The binder, an antibody Fv, covers a mostly helical surface of a MerR family transcriptional regulator from Actinomycetes, along with neighbouring loops and a short strand. This surface mixes positively charged arginines with tyrosines and small nonpolar residues.

Target sequence: MLVGELAVRTGASVRALRYYEGKGLLRPGRTPSGYRVFAESDVRAVEHVRTLLAAGLGTELIAEILSCMSGESLLLADCRERLAAERRRMTADIDRISTARDLLDGLLTRG

Starting design: VH: QVQLVQSGAEVKKPGASVKVSCKAFGYTFTLYDLHWVRQAPGQGLEWVGWILNSMGDTNYAQKFQGRVTMTRDTSISTAYMELSRLRSDDTAVYYCAREGASTAPFDIWGQGTMVTVSS VL: DIQMTQSPSSVSASVGDRVTIACRASESVDDELNWYQQRPGKAPQLLIYAASSLQSGVPSRFSGSGSGTDFTLTINSLQPEDFATYYCQQDEPDPNTFGGGTKLEIK

Co-folded model of the target and the binder:
């Protein structure tokens, strides 16, 4: 599929998709005439990227995560440790949000 | 009707900051991205940068890096450009412009906001 | 950065004349070249996109041609409302860059 169809299917703008490619988050093929060609798997890839961006991750970190998980990832302790550190940070954020939600639940129940 | 409406003219002293707003009407704000372009009096057009309205990501021309901040509020379909540490050569009309969804680049422009920087 | 060079910087012409304006990119931009018209005190308006595609609502006397590095805007049968400044622009890659403009004046 061309970039226009990918944009419609994912709800991302064409500029956003070009931006993700420039950051190494998408790696489209090319037609003989030079147009970007995306696979069906790129729909899911865009959805994953947008989910991680919505969670507050920057594109550089997302690219590192994808690199570690793409089968090109190094099984070095550095990659595994960086992923684990990021997971711990996300878990802490979830815990903080859950605590705030529980406080709100308590206030709403007393009312 | 599709249009972009910008905030009014501003007069600032050197060293101050300015924040220009651009409100979208008649289309789904998060499906299109916005660019900022400026024009000094009697001069040509100069690209400042863009913002992805859906996610808030930005890209700025190198000369504005560190002085410009572009943001948006999707709940009121409004984008903002803030330029800090103003100097006299920042005196210009600042335009917001919508990038077309597929192939048309800047198909809708705001009316422009004159920012004058003088002591 | 891609530099866009417009020529001429100004041109004087009469109503009914045919006018051409040139734009040269420092590197190939394929067909990602756009043309804008700006009347005094007004925002620019899109005329031509993708080198040769006419924007909706733009009169057919305007046409664009070229690809790669050399582009031309042509106005056939100049009308009084066409006296304005014209800019070319490349829109990929970033940063976006504009030509210096061509002022079309009444003779």
């Amino acid at each position: 599929m061309l970039v226009g169809e990918l944009a419609v299917r994912t709800g991302a703008s064409v500029r956003a998709l070009r931006y993700y490619e420039g950051k190494g988050l998408l790696r489209p093929g090319r037609t003989p005439s030079g147009y970007r060609v995306f696979a069906e798997s790129d729909v899911r890839a865009v959805e994953h990227v947008r989910t991680l961006l919505a969670a507050g991750l920057g594109t550089e970190l997302i690219a590192e995560i994808l690199s570690c998980m793409s089968g090109e990832s190094l099984l070095l302790a550095d990659c595994r440790e960086r992923l684990a550190a990021e997971r711990r940070r996300m878990t802490a954020d979830i815990d903080r949000i859950s605590t705030a939600r529980d406080l709100l639940d308590g206030l709403l129940t007393r009312g | 009707q599709v249009q972009l409406v910008q905030s009014g003219a501003e007069v600032k002293k050197p060293g101050a900051s300015v924040k220009v707003s651009c409100k979208a009407f008649g289309y789904t704000f998060t499906l299109y991205d916005l660019h900022w372009v400026r024009q000094a009096p009697g001069q040509g057009l100069e690209w400042v940068g863009w913002i992805l309205n859906s996610m808030g990501d930005t890209n700025y021309a190198q000369k504005f890096q560190g002085r410009v901040t572009m943001t948006r509020d999707t709940s009121i379909s409004t984008a903002y450009m803030e330029l800090s540490r103003l100097r006299s050569d920042d005196t210009a009309v600042y335009y917001c412009a919508r990038e077309g969804a597929s192939t048309a680049p800047f198909d809708i422009w705001g009316q422009g906001t004159m920012v004058t920087v003088s002591s | 950065d891609i530099q866009m060079t417009q020529s001429p910087s100004s041109v004087s012409a009469s109503v009914g004349d045919r006018v051409t304006i040139a734009c040269r990119a420092s590197e190939s931009v394929d067909d990602e070249l756009n043309w804008y018209q700006q009347r005094p005190g007004k925002a620019p308006q899109l005329l031509i996109y993708a080198a040769s595609s006419l924007q909706s609502g733009v009169p057919s006397r305007f046409s664009g041609s070229g690809s790669g590095t050399d582009f031309t805007l042509t106005i056939n049968s100049l009308q009084p409302e066409d006296f304005a400044t014209y800019y070319c622009q490349q829109d990929e890659p970033d940063p976006n860059t504009f030509g210096g403009g061509t002022k079309l004046e009444i003779k």

All structures and binding effects described here are computed by a structure prediction model, not measured in a laboratory. Residues are numbered sequentially along each chain, not by an antibody scheme. Each round is compared with the current lead, the best design up to that point.

## Round 1: CDR-H1

Heavy-chain Leu31 only grazes target Gly11 and Ser13. What does Leu31Lys do?

The mutation is expected to help and is carried forward. Lys31 has no stable contact with the target, so the contacts leave the gain unexplained.

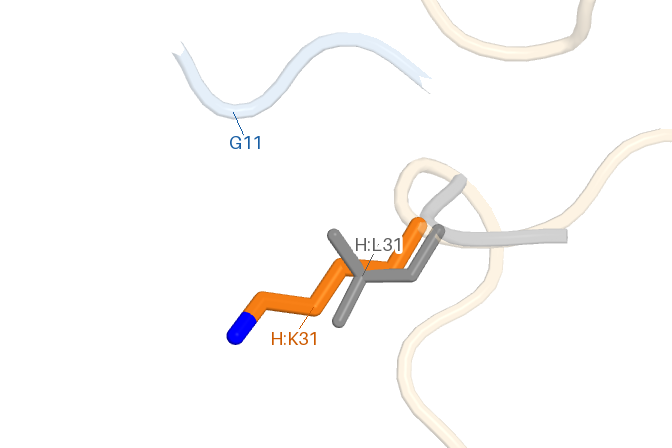
Heavy-chain Leu31Lys near target Gly11, with the old side chain gray, the new one orange and the target blue. In every panel, a dashed line is a polar contact in that particular model; a bond that most other predictions lack is treated as absent in the text.

## Round 2: CDR-H1 and CDR-H3

Heavy-chain His35 brushes target Arg15, and heavy-chain Thr103 makes no lasting target contact. How do His35Glu and Thr103Leu fare together?

They are expected to reduce affinity sharply and are dropped. The complex cannot be modelled reliably, so no contacts reveal which mutation is responsible. An added acid near an arginine evidently guarantees nothing.

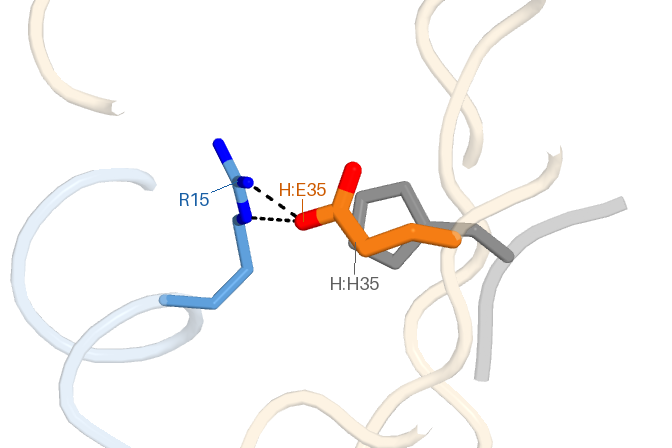
Heavy-chain His35Glu beside target Arg15.

## Round 3: CDR-H2 and CDR-H3

Heavy-chain Met55 rests on target Leu53 and Ala54, and heavy-chain Asp57 on target Tyr19. Heavy-chain Glu99 lies against target Arg15 and forms a salt bridge with it. What follows from Met55Leu, Asp57Leu and Glu99Asp?

The set is expected to hurt, so the current lead stands. Leu55 keeps only target Leu53, while Leu57 meets target Tyr19 and Leu53. Asp99 retains its bridge but loses its packing, and light-chain Asp94 loses its own bridge to target Arg15. A looser hold on that arginine may be the cause, though no mutation is tested alone.

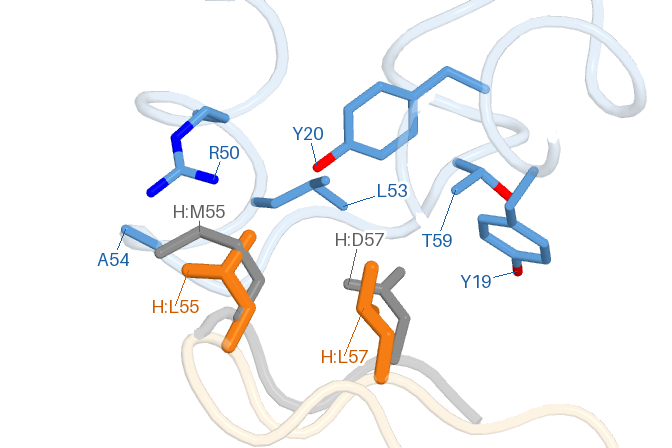
Heavy-chain Met55Leu and Asp57Leu near target Tyr19, Leu53 and Ala54.

## Round 4: CDR-H2

Heavy-chain Trp50 presses against target Arg15 and Tyr19. What happens with Trp50Leu?

This mutation is expected to hurt badly and is set aside. No dependable binding arrangement emerges. Leucine probably cannot replace the broad indole ring, which suits both an arginine's flat charged group and a tyrosine ring.

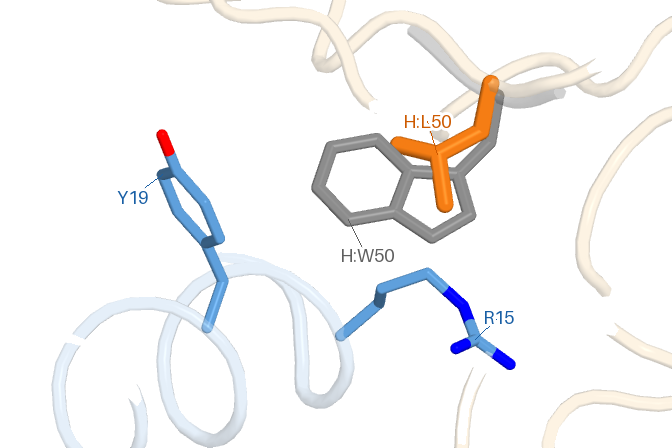
Heavy-chain Trp50Leu, laid onto the earlier design's pose, with target Arg15 and Tyr19.

## Round 5: Three acidic residues

Heavy-chain Asp33 hydrogen-bonds to target Ser13, while light-chain Glu32 and Asp94 form salt bridges with target Arg18 and Arg15, respectively. What comes of heavy-chain Asp33Tyr with light-chain Glu32Asp and Asp94Trp?

The combination is expected to reduce affinity greatly and is not kept. The binder's placement becomes uncertain. Trading two acids for bulky rings could remove polar partners and crowd the site, but the individual effects cannot be separated.

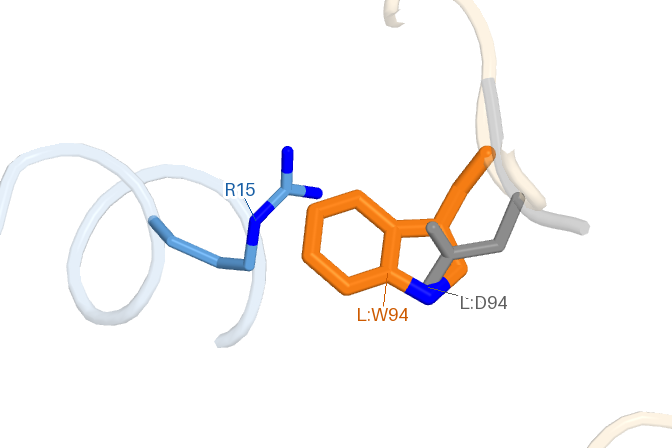
Light-chain Asp94Trp, laid onto the earlier design's pose, with target Arg15.

## Round 6: CDR-H2 and CDR-H3

Heavy-chain Leu52 touches target Arg15 and Ala16, and heavy-chain Glu99 pairs with the same arginine. How does the design respond to Leu52Ile and Glu99Leu?

The current lead stays, as the pair is expected to hurt severely. The model offers no trustworthy complex. Losing the charge beside target Arg15 is a plausible cause, although isoleucine's different branching may also matter.

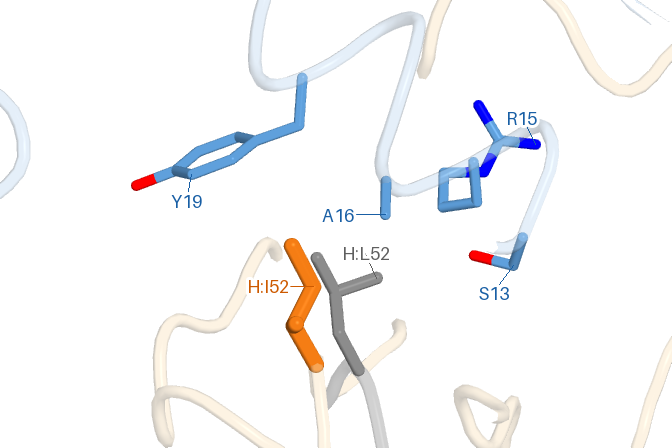
Heavy-chain Leu52Ile with target Ser13, Arg15, Ala16 and Tyr19.

## Round 7: CDR-H2 and CDR-H3

Heavy-chain Asp57 leans on target Tyr19, and heavy-chain Ala101 has no consistent target partner. What do Asp57Ile and Ala101Phe bring?

Together they are expected to enhance affinity, and both join the current lead. Ile57 stays on target Tyr19. Phe101 covers target Ala7, Gly11, Ala12 and Ser13, and its backbone hydrogen-bonds to that of target Val14. Elsewhere, heavy-chain Ser102 meets target Gly4, light-chain Asp31 meets target Tyr35, and light-chain Asp91 gains a backbone hydrogen bond to target Arg18. The broader fit probably explains the gain, with neither mutation credited alone.

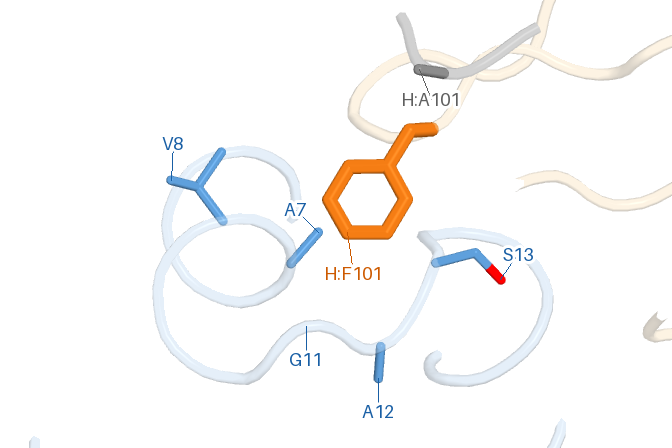
Heavy-chain Ala101Phe with target Ala7, Val8, Gly11, Ala12 and Ser13.

## Round 8: CDR-L1

Light-chain Asp30 skims target Arg30, Ser33 and Gly34. What is the effect of Asp30Ile?

It is expected to help and is retained. Ile30 settles against target Gly34 and Tyr35. A nonpolar side chain likely suits the exposed glycine backbone and tyrosine ring better than a carboxylate that prefers water.

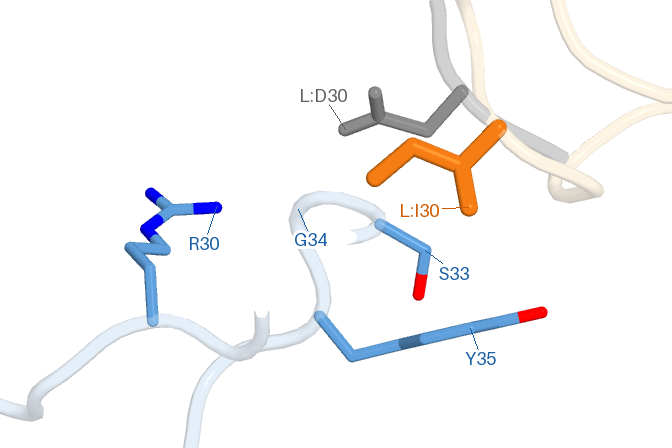
Light-chain Asp30Ile with target Arg30, Ser33, Gly34 and Tyr35.

## Round 9: CDR-H2

Heavy-chain Met55 sits on target Leu53 and Ala54. How does Met55Phe compare?

Predicted affinity hardly moves, and methionine stays. Phe55 keeps both contacts and also reaches target Arg50, suggesting that either large hydrophobic residue covers this patch adequately.

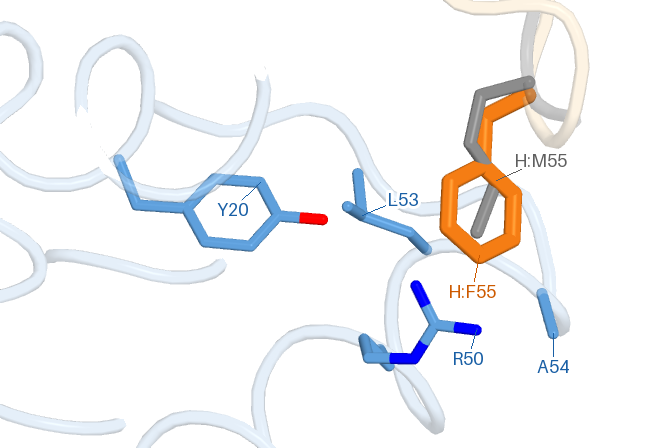
Heavy-chain Met55Phe with target Tyr20, Arg50, Leu53 and Ala54.

## Round 10: CDR-L3

Light-chain Asn96 makes only glancing contact with target Arg15. What does Asn96Pro change?

It is expected to make little difference and is not adopted. Pro96 is just as marginal to the arginine, so presumably little is gained or lost.

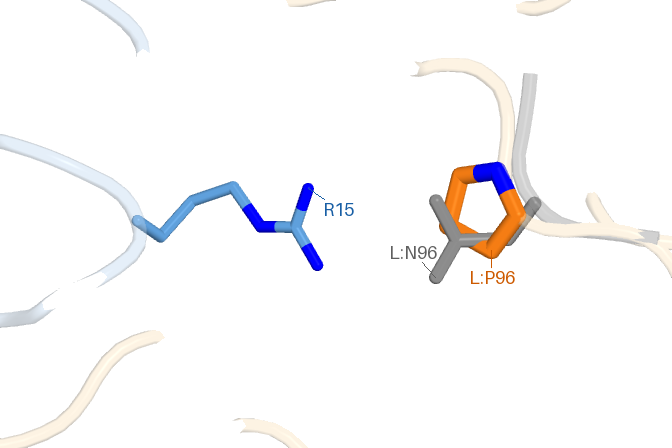
Light-chain Asn96Pro beside target Arg15.

## Round 11: Three loops

Heavy-chain Ser54 has no settled target contact, heavy-chain Ser102 rests on target Gly4, and light-chain Asn96 grazes target Arg15. What results from heavy-chain Ser54Glu and Ser102Thr with light-chain Asn96Leu?

All three enter the current lead, since together they are expected to enhance affinity. Glu54 forms a salt bridge with target Arg50, and Leu96 lies against target Arg15. Thr102 only brushes target Gly4, Ala7, Val8 and Val14, and light-chain Glu92 loses its bridge to target Arg18. The new arginine contacts may outweigh that loss, but each mutation's share is unknown.

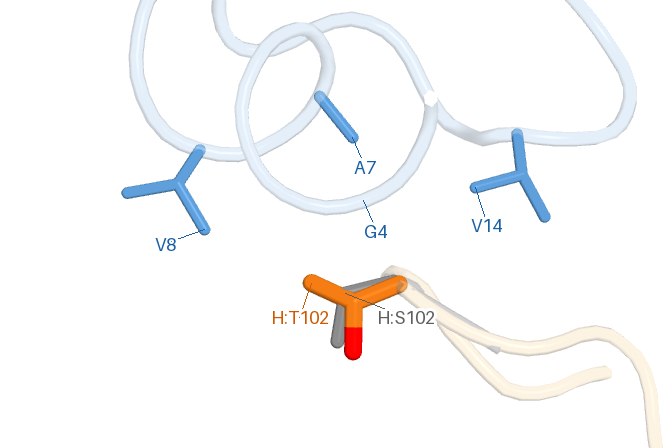
Heavy-chain Ser102Thr with target Gly4, Ala7, Val8 and Val14.

## Round 12: CDR-L1

Light-chain Ile30 covers target Gly34 and Tyr35. What about Ile30Trp?

The swap is expected neither to help nor to hurt, so isoleucine remains. Trp30 contacts target Ser33 and Gly34 instead, apparently exchanging one patch for another of similar value.

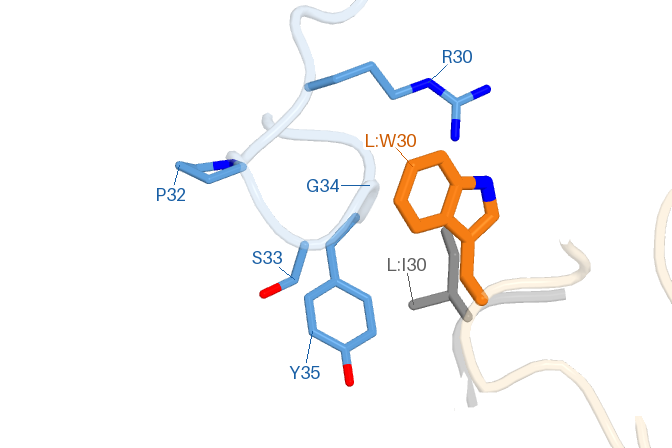
Light-chain Ile30Trp near target Ser33, Gly34 and Tyr35.

## Round 13: CDR-H2 and CDR-H3

Heavy-chain Glu54 pairs with target Arg50, while heavy-chain Thr102 lightly touches target Gly4, Ala7, Val8 and Val14. Where do Glu54Asp and Thr102Arg leave the design?

Expected affinity is about the same, and neither is kept. Asp54 preserves the salt bridge, and Arg102 leans on target Val8. Either acid seems able to reach target Arg50.

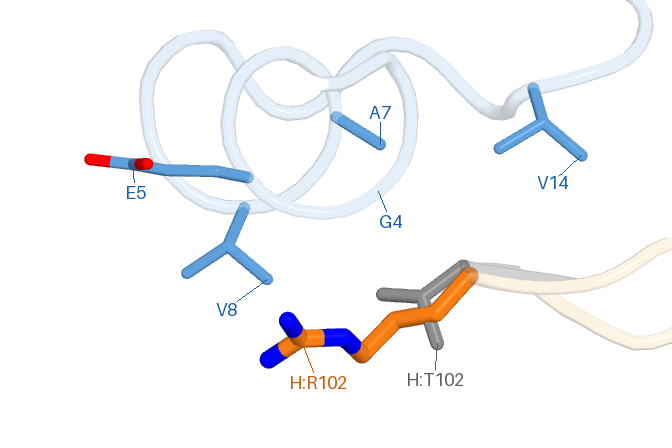
Heavy-chain Thr102Arg near target Gly4, Glu5 and Val8.

## Round 14: Both chains

Heavy-chain Asp33 hydrogen-bonds to target Ser13. Light-chain Ile30 covers target Gly34 and Tyr35, and light-chain Glu92 lies along target Arg18 while bridging to target Arg36. What do heavy-chain Asp33Ala and light-chain Ile30Val and Glu92Leu do?

They are expected to reduce affinity and are discarded. Ala33 touches target Arg15 but loses the serine bond, Val30 keeps only target Tyr35, and Leu92 makes just a backbone hydrogen bond to target Arg18. Light-chain Asp91 also loses its backbone bond to target Arg15 and its salt bridge with target Arg18. The thinner polar network is a likely cause, though lost packing may contribute.

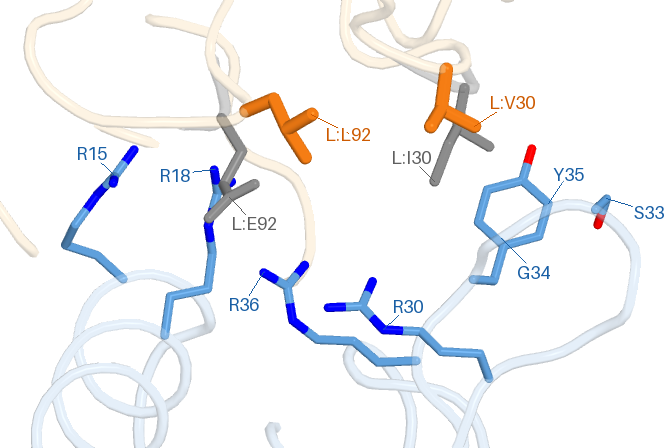
Light-chain Ile30Val and Glu92Leu near target Arg18, Gly34, Tyr35 and Arg36.

## Round 15: CDR-H3 and CDR-L1

Heavy-chain Phe101 spans target Ala7 and Gly11 through Ser13, with a backbone bond to target Val14. Heavy-chain Ala104 skims target Val14, Arg15 and Arg18, and light-chain Ile30 rests on target Gly34 and Tyr35. How do heavy-chain Phe101Ser and Ala104Thr fare with light-chain Ile30Leu?

No clear change in affinity is expected, and the current lead holds. Ser101 retains only the backbone bond, and Leu30 matches isoleucine's contacts. Thr104 now presses on target Val14 and Arg18, and heavy-chain Thr102 on target Val8, which may compensate for the missing ring.

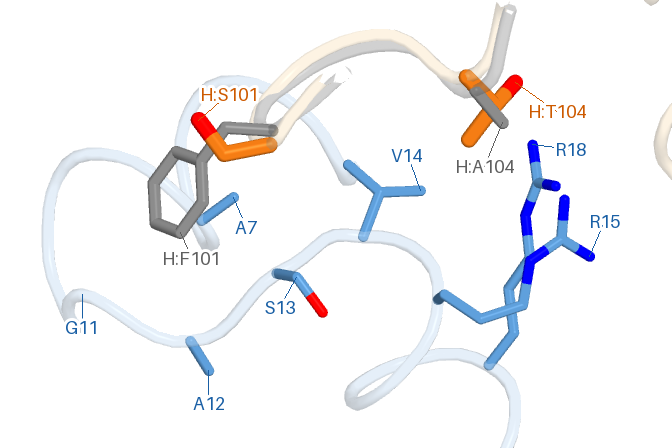
Heavy-chain Phe101Ser and Ala104Thr near target Ala7, Ser13, Val14 and Arg18.

## Round 16: CDR-H2

Heavy-chain Met55 now contacts target Arg50 as well as Leu53 and Ala54. What does Met55Phe do in this setting?

It is expected to leave affinity essentially unchanged and is not carried forward. Phe55 touches the same residues, so the ring seems to add nothing over methionine.

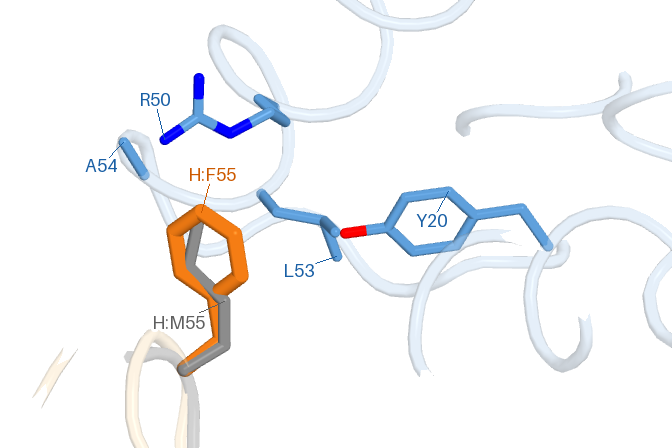
Heavy-chain Met55Phe beside target Tyr20, Arg50, Leu53 and Ala54.

## What the predictions favor

The best design is the one from round 11, expected to bind far better than the start. It carries heavy-chain Leu31Lys, Ser54Glu, Asp57Ile, Ala101Phe and Ser102Thr, with light-chain Asp30Ile and Asn96Leu.

Final design: VH: QVQLVQSGAEVKKPGASVKVSCKAFGYTFTKYDLHWVRQAPGQGLEWVGWILNEMGITNYAQKFQGRVTMTRDTSISTAYMELSRLRSDDTAVYYCAREGFTTAPFDIWGQGTMVTVSS VL: DIQMTQSPSSVSASVGDRVTIACRASESVIDELNWYQQRPGKAPQLLIYAASSLQSGVPSRFSGSGSGTDFTLTINSLQPEDFATYYCQQDEPDPLTFGGGTKLEIK

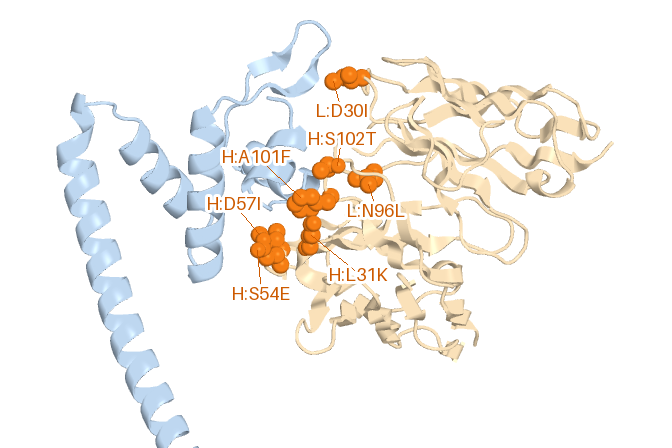
The whole final complex, with the target pale blue, the binder pale orange and side chains that differ from the start as orange spheres.

The predictions favor enclosing target Arg15 with both packing and charge: an aromatic heavy-chain Trp50, leucines at heavy-chain 52 and light-chain 96, and acids at heavy-chain 99 and light-chain 94. Further acids pair light-chain 32 and 91 with target Arg18, light-chain 92 with target Arg36, heavy-chain 54 with target Arg50, and heavy-chain 33 with target Ser13.

Around this core, they favor hydrophobic cover: isoleucine at heavy-chain 57, methionine or phenylalanine at heavy-chain 55, and isoleucine, leucine or tryptophan at light-chain 30. CDR-H3 fares best with a backbone bond to target Val14 and nearby packing, whether from heavy-chain Phe101 or from threonines at heavy-chain 102 and 104.

They argue against shrinking heavy-chain Trp50 and against stripping the acids that face target Ser13 and the arginines, although the evidence on those acids comes only from combined mutations. Extra bulk at already covered edges brings no predicted gain.